# Fitting a minibinder to the sheet of ribosomal protein bS6

An exposed β-sheet poses a mixed chemical problem. Its nonpolar side chains need covering, its charged ones need partners or water, and its edge offers backbone groups that bond well only at the right angle. Here, an 87-residue helical minibinder faces such a surface on small ribosomal subunit protein bS6 from Candidatus Sneabacter namystus.

Target sequence: MKNMPEENRSNFTDLADRLYELVLVVKGSVSSEDADRIALDILSTSLNVEKAVIKREVWGFRKLAYPIKDFKRGHYLFFGLKADSESIQKLKRKLVKSSDLLRYIVLRVSNMSSEPSAILSQESTSGATTSGRAASRS

Starting binder: QSEDELQDEAEKIMKEMAKLRVEGKDGSKEFKRLSKRNAKVQKKIFSMNGAAPPGPNPGDLIGAAYRARQASIAQDYENEYAELKAQ

Predicted complex (target, then binder):
């Protein structure tokens, strides 16, 4: 059942902000500092970064599961965004066309945790505790 | 079907699956049917974003991040439902 409040929504200019999670993979030929700047520059074309970026994480310079555009490594960056859907569509158009990005994904979410993303917690464990390796840290 | 409609559908499916999991029914036919439907909806969402669907391969970091976030969202729905039942 469609739940549109009415057809007379002309001049409804205050689009509701939504929450999104963005993961970018920036080409591996640049430094981590340049990767961050490149990402923020792309975001600034469609968003007021100071207001729209509510969460920001660096996931690191990592080996790709397969080469993309002849790169074997890339810089993974995470952004939690608060923006309207029109702004996010504009952002997606820029992401698709960027020569500096190897991959991206933008997903709408219903809430945004203030805690670090699980990948940072799981990826930061340096010792395996489930195998026969020495697991003496605590 | 628009991306917003697909996202809303995915949210409803995940909330229903969370209820079933809290009730211990995550082995049921209903849960399996919802899981299959969610997979189809998620695949459509990713195709509309121009990104490859997340793979099961552990070396696909985008896929791993996506799976971790989906697990976190599912846990949040389970906690919310369990809290409501305890009232």
């Amino acid at each position: 059942m469609k739940n549109m409040p009415e057809e007379n929504r002309s001049n409804f200019t205050d689009l509701a902000d939504r929450l999104y999670e963005l993961v970018l993979v920036v080409k591996g030929s640049v430094s981590s500092e340049d990767a961050d700047r490149i990402a923020l520059d792309i975001l600034s074309t469609s968003l007021n970064v100071e207001k729209a970026v509510i969460k920001r994480e660096v996931w690191g310079f990592r080996k790709l599961a397969y080469p993309i555009k002849d790169f074997k490594r890339g810089h993974y960056l995470f952004f939690g965004l608060k923006a309207d859907s029109e702004s996010i569509q504009k952002l997606k158009r820029k992401l698709v066309k960027s020569s500096d990005l190897l991959r991206y994904i933008v997903l709408r979410v219903s809430n945004m945790s203030s805690e670090p993303s699980a990948i940072l917690s799981q990826e930061s464990t340096s010792g395996a505790t489930t195998s026969g390796r020495a697991a003496s840290r605590s | 079907q628009s991306e917003d409609e697909l996202q809303d559908e995915a949210e409803k499916i995940m909330k229903e699956m969370a209820k079933l999991r809290v009730e211990g029914k995550d082995g049921s036919k209903e849960f399996k049917r919802l899981s299959k439907r969610n997979a189809k909806v998620q695949k459509k969402i990713f195709s509309m974003n121009g990104a490859a669907p997340p793979g099961p391969n552990p070396g696909d970091l985008i896929g791993a991040a996506y799976r971790a976030r989906q697990a976190s969202i599912a846990q949040d729905y389970e906690n919310e439902y369990a809290e409501l039942k305890a009232q």

All structures and outcomes here are computed, with each change judged from a predicted interface and nothing measured.

At the start, the binder's third helix lies across target V23, V25, W59, I105 and L107. Its second helix meets the target strand around Y104, and acids on its first helix pair with target K92 and R108.

## The loop and the first helix

Could A51S+L61T give the binder a tighter hold? Yes, the predicted hold is tighter. In the binder's loop, A51 only grazes target Y104, whereas S51 hydrogen-bonds to that residue's backbone through both its own backbone and its hydroxyl. Binder N49 moves its backbone bond from target Y104 to V106. On the third helix, T61 keeps leucine's contact with target Y76 but gives up R62. Better pairing with the strand may explain the gain, though neither replacement is tested alone. Both carry forward.

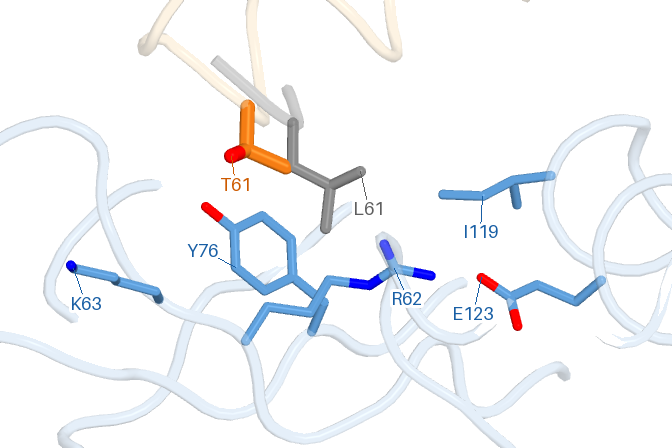
L61T near target R62, K63 and Y76, with the old side chain gray, the new one orange and target residues blue. The close-ups each come from a single predicted structure, whose polar contacts are dashed; only those that persist from model to model count as bonds in the text.

What does D8N do to affinity? It has no discernible predicted effect. On the first helix, a salt bridge to target R108 becomes a neutral hydrogen bond, perhaps tolerated because binder D4 also pairs with that arginine. The binder keeps D8.

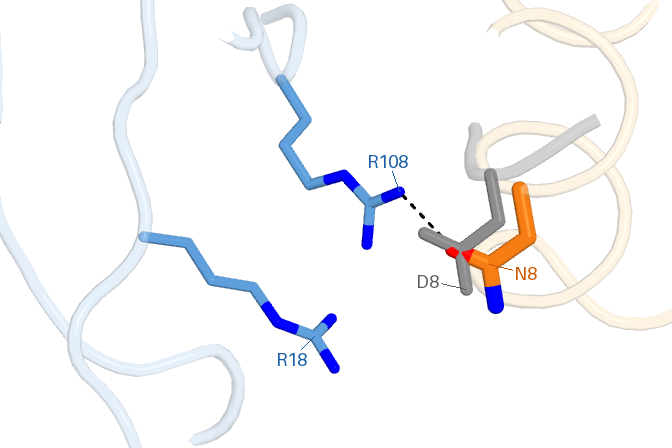
D8N with target R18 and R108.

Would G59Y make a stronger or a weaker candidate? A weaker one, by prediction. Binder G59 sits in the loop, just brushing target A65. Glycine may allow a turn that tyrosine resists, but the variant cannot be placed reliably, so its contacts offer no explanation.

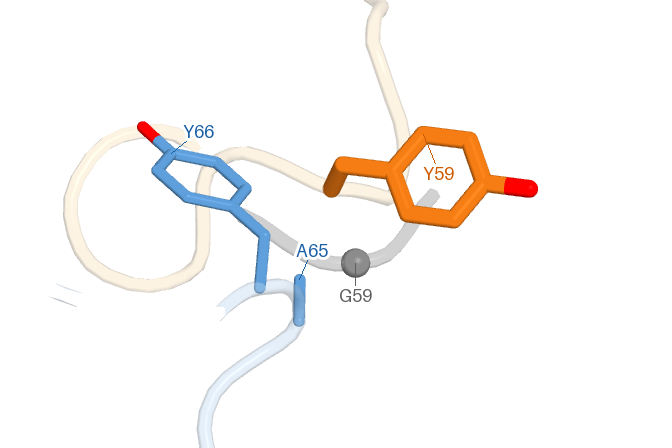
G59Y with target A65 and Y66.

Which binds more tightly, the Q7Y variant or the best design so far? The variant, by a large predicted margin. Binder Q7 already rests against target R108, and tyrosine keeps that contact while adding a hydrogen bond to the arginine's backbone. Binder E3 also gains a bond to target Q89. A broad ring tipped with a hydroxyl plausibly suits both parts of the arginine. Y7 is kept.

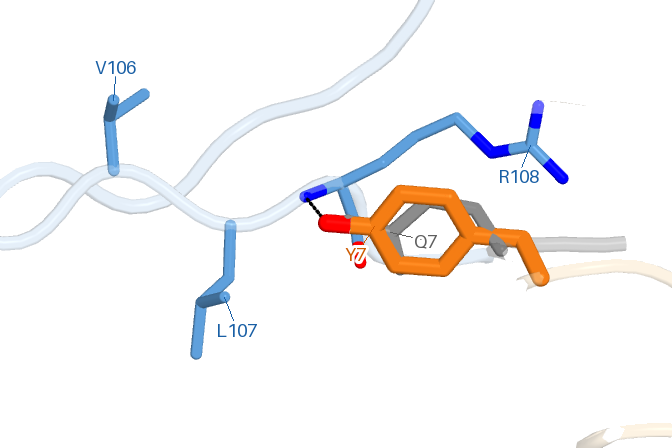
Q7Y beside target V106, L107 and R108.

## The sheet face and the adjoining loop

Is Y66R bad news for binding? Yes, predicted binding suffers badly. Both side chains reach target L107 from the third helix, and binder R69 even gains a hydrogen bond to target N111. The likely cost is placing a charge against a nonpolar patch.

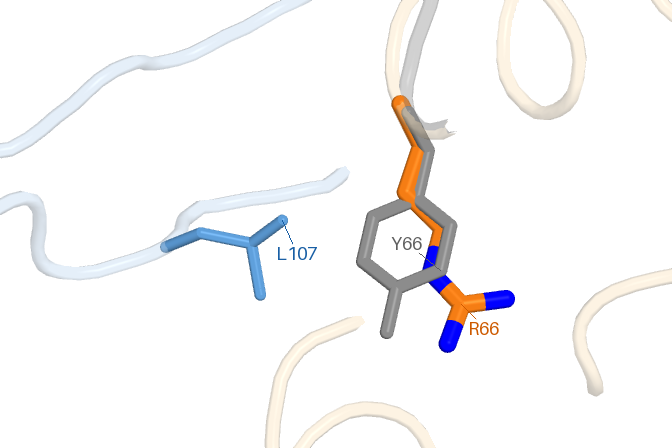
Y66R next to target L107.

Could P53F tighten the hold? No, the modelled hold is looser. Binder P53 makes a backbone hydrogen bond to target R103, while phenylalanine finds no lasting contact. Proline's restricted backbone may keep the loop positioned for that bond.

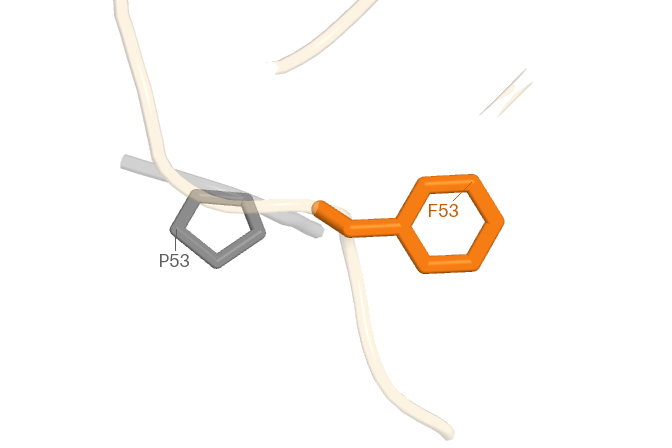
P53F, with no target residue close enough to draw.

How does I62F affect affinity? Predicted affinity decreases. On the third helix, I62 nestles against target V23, R103 and I105. Phenylalanine keeps the latter pair but trades V23 for V25 and Y104. Both residues are hydrophobic, so the ring's size or shape is the probable trouble.

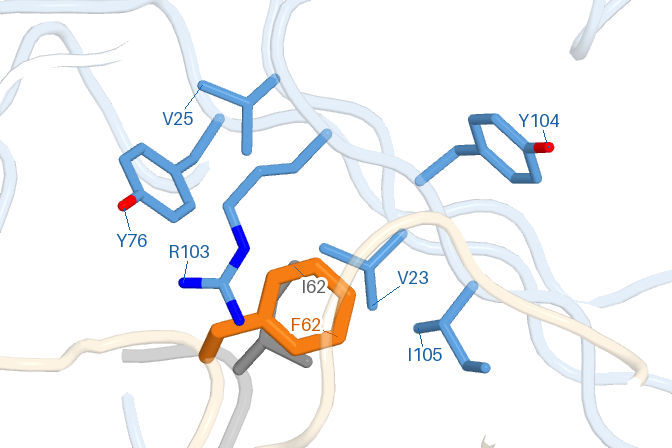
I62F among target V23, V25, R103, Y104 and I105.

Would T61Y+I62T be a stronger or a weaker candidate? Far weaker, the prediction says. Binder T61 leans on target W59 and Y76, whereas Y61 offers only a backbone hydrogen bond with Y76. Binder T62 retains isoleucine's neighbors and adds target Y104, but brings a hydroxyl onto a largely greasy surface. The binder shifts, and its D60 loses the salt bridge to target R103. The blame cannot be assigned to either replacement alone.

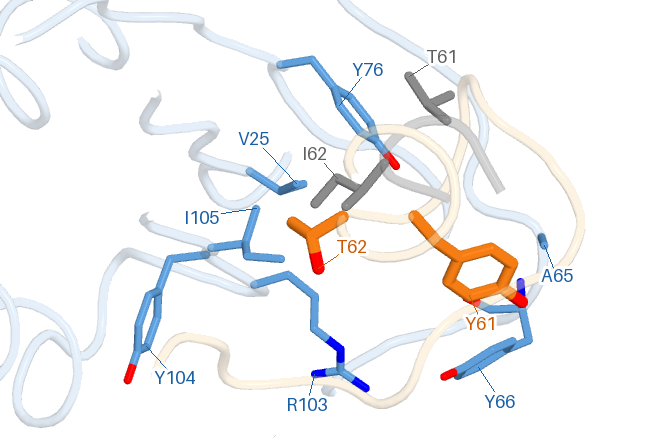
T61Y+I62T with target V25, Y76, R103 and I105.

Between P53E and the best design so far, which binds more tightly? The best design so far is predicted to. An acid in the binder's loop might seem a natural partner for target R103, yet E53 hardly reaches it and proline's backbone bond is gone. Binder R69 also loses its close packing with target E21. As with phenylalanine, altered loop shape is a plausible cause.

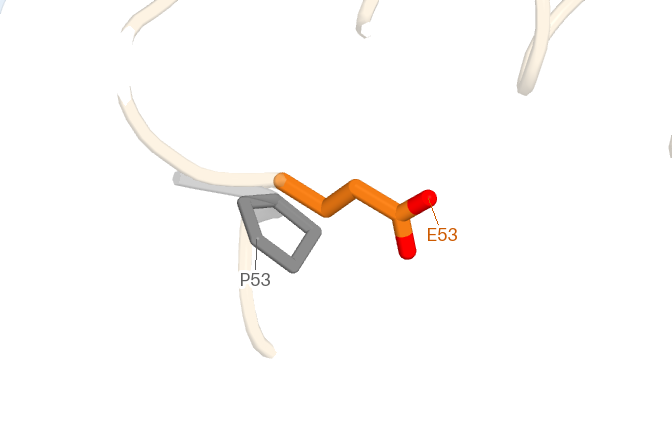
P53E, with no target residue within drawing range.

Does S51G spell trouble for binding? Yes, computed binding suffers. Glycine loses the loop serine's hydrogen bonds to target Y104 and settles on no other partner. It lacks the hydroxyl and probably loosens the backbone too. New contacts elsewhere, including binder Y7 with target L107, do not make up the difference.

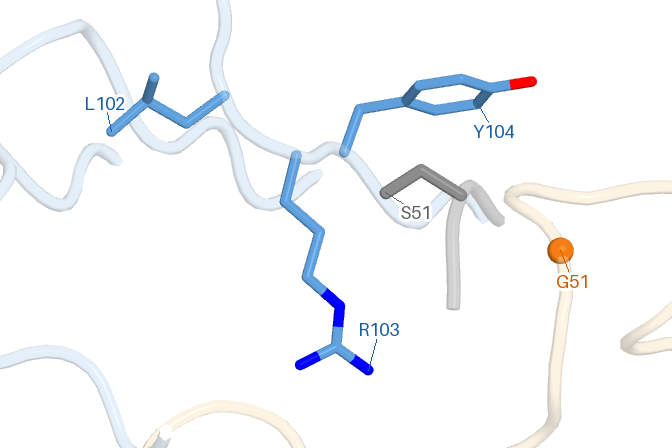
S51G alongside target L102, R103 and Y104.

## Along the third helix

Could R69H give a firmer grip? No, the predicted grip is far looser. Binder R69 forms a salt bridge with target E21, lies against V109 and bonds to the backbone of N111. Histidine still touches V109, but only hydrogen-bonds to E21 and misses N111. Shorter and mostly neutral, it appears to lack the needed reach and charge.

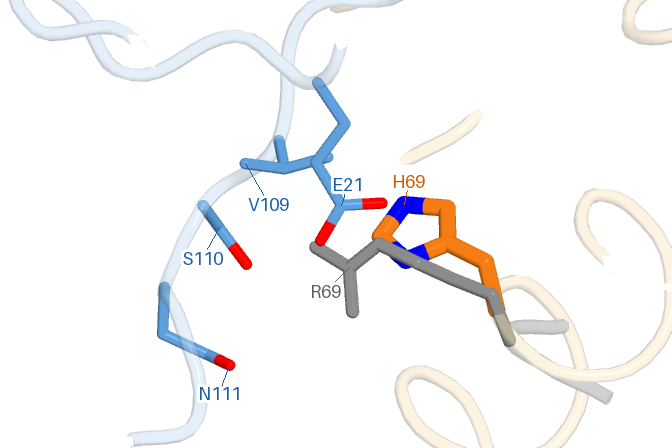
R69H with target E21, V109 and N111.

What is the effect of Y66I on affinity? Predicted affinity increases. Isoleucine contacts target L107 just as tyrosine does. Elsewhere, binder R69 gains a hydrogen bond to target N111, and binder F46 loses touch with target I105. That new bond also appears with Y66R, so the likelier explanation is that a compact, nonpolar side chain suits the leucine better. I66 joins the design.

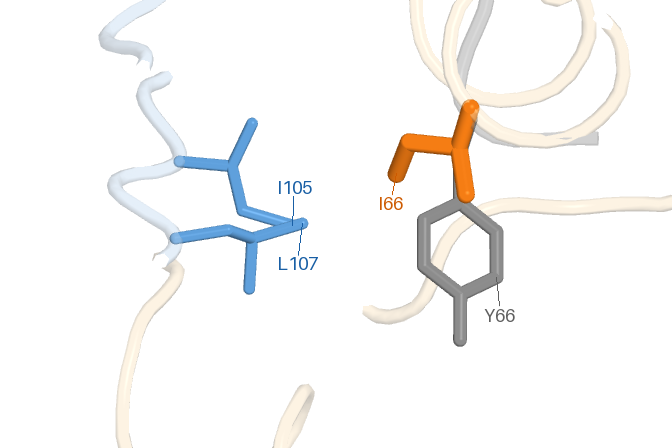
Y66I beside target I105 and L107.

## Across the helices and back to the loop

Is E3W+I62H a stronger or a weaker candidate? It is predicted to be much weaker. On the first helix, tryptophan exchanges glutamate's polar bonds to target Q89 and K92 for packing against Y20, I88, K92 and V106. Binder H62 loses isoleucine's seat on the sheet altogether. The binder moves, its D4 finds target Y20 and S85, and its N49 and S51 lose hydrogen bonds to target K92 and Y104, respectively. Either replacement, or both, could be responsible.

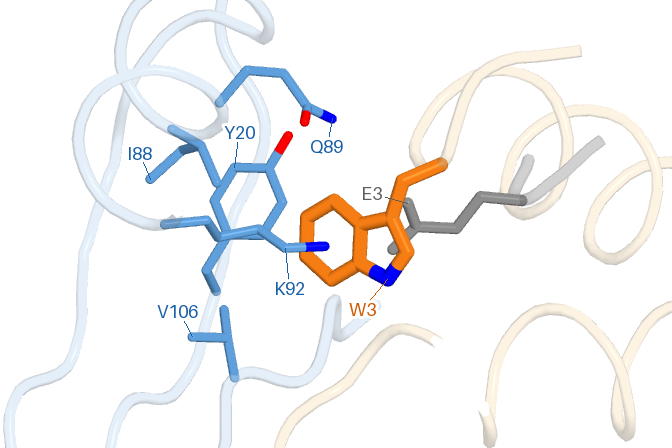
E3W among target Y20, I88, Q89, K92 and V106.

Is A68P bad news for binding? Yes, modelled binding falls sharply. Binder A68 only skims target A118, and proline makes no stable contact. Along the same helix, however, binder T61 loses target W59 and binder R69 loses target V109. Proline cannot donate a helical hydrogen bond, so it probably distorts the third helix.

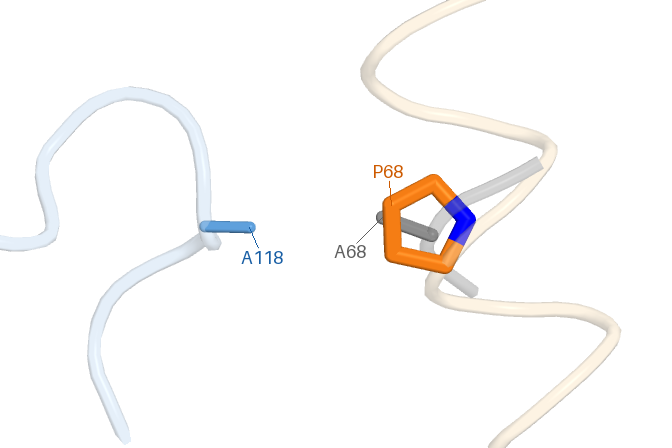
A68P near target A118.

Which holds more tightly, D8N on this updated background or the best design so far? Neither, as they look equivalent in the prediction. This time the first-helix salt bridge to target R108 dwindles to a glancing contact, and binder R69 loses a hydrogen bond to target N111. The charge again seems dispensable, but D8 stays.

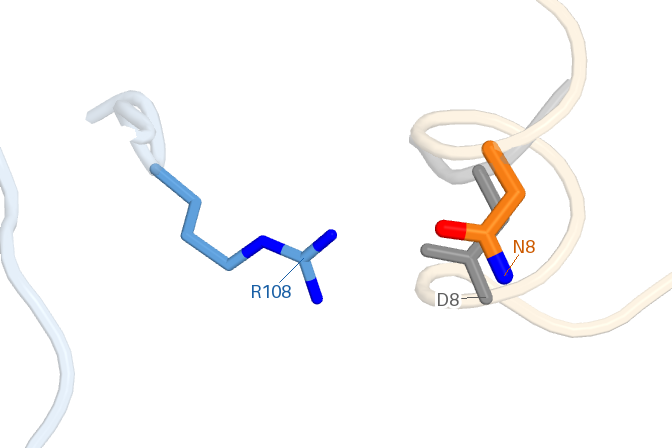
D8N beside target R108.

Could A65M strengthen the hold? No, the expected hold stays similar. Alanine and methionine both sit against target W59 from the third helix, and the longer chain finds no new partner. Binder R69 again drops a bond to target N111. The extra bulk seems merely tolerated, and A65 remains.

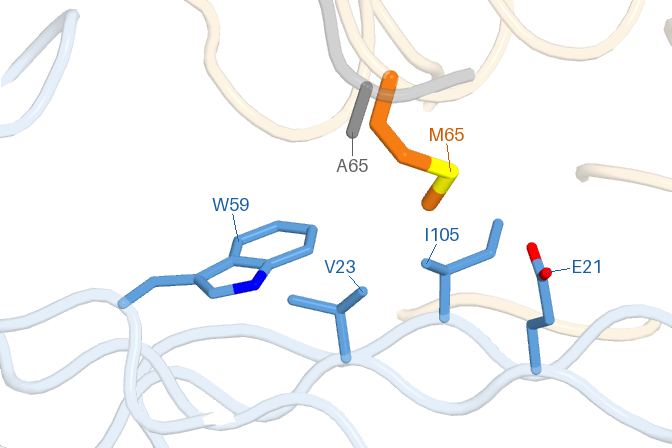
A65M with target E21, V23, W59 and I105.

How does affinity respond to P54E? Predicted affinity drops steeply. Binder P54 has only a faint contact with target R103, and glutamate has no persistent one. Neighboring P53 loses its backbone bond to that arginine, despite added packing by binder S51 and I62. This suggests that P54 supports the interface by shaping the loop.

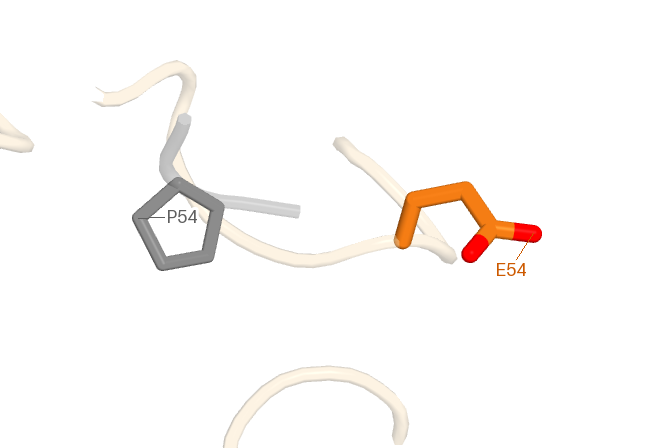
P54E, with the old binder laid onto the new pose and no target residue close enough to draw.

## What this surface wants

The best design overall carries Q7Y+A51S+L61T+Y66I. It is predicted to bind far better than the start, with a confidently modelled interface.

Final binder: QSEDELYDEAEKIMKEMAKLRVEGKDGSKEFKRLSKRNAKVQKKIFSMNGSAPPGPNPGDTIGAAIRARQASIAQDYENEYAELKAQ

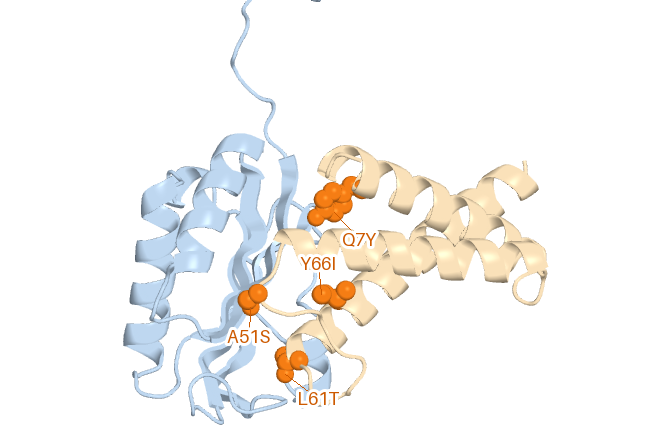
The final complex, with the target pale blue, the binder pale orange and side chains that differ from the start as orange spheres.

Over the sheet, the predictions favor compact hydrophobic side chains: binder I62 against target V23 and I105, and I66 against L107. Binder position 65 accepts alanine or methionine beside target W59, which T61 also contacts.

Around that center, they favor well-placed polar groups: tyrosine at binder position 7 for target R108, serine at 51 for the backbone of target Y104, and a long, positive arginine at 69 for target E21. Binder E3, D4 and D60 supply salt bridges, though none is tested alone, while the charge at 8 looks optional.

The predictions also favor keeping the binder's loop residues P53, P54 and G59, however modest their contacts. They argue against a bulky ring at binder position 62, a positive charge at 66, and a proline at 68 within the third helix.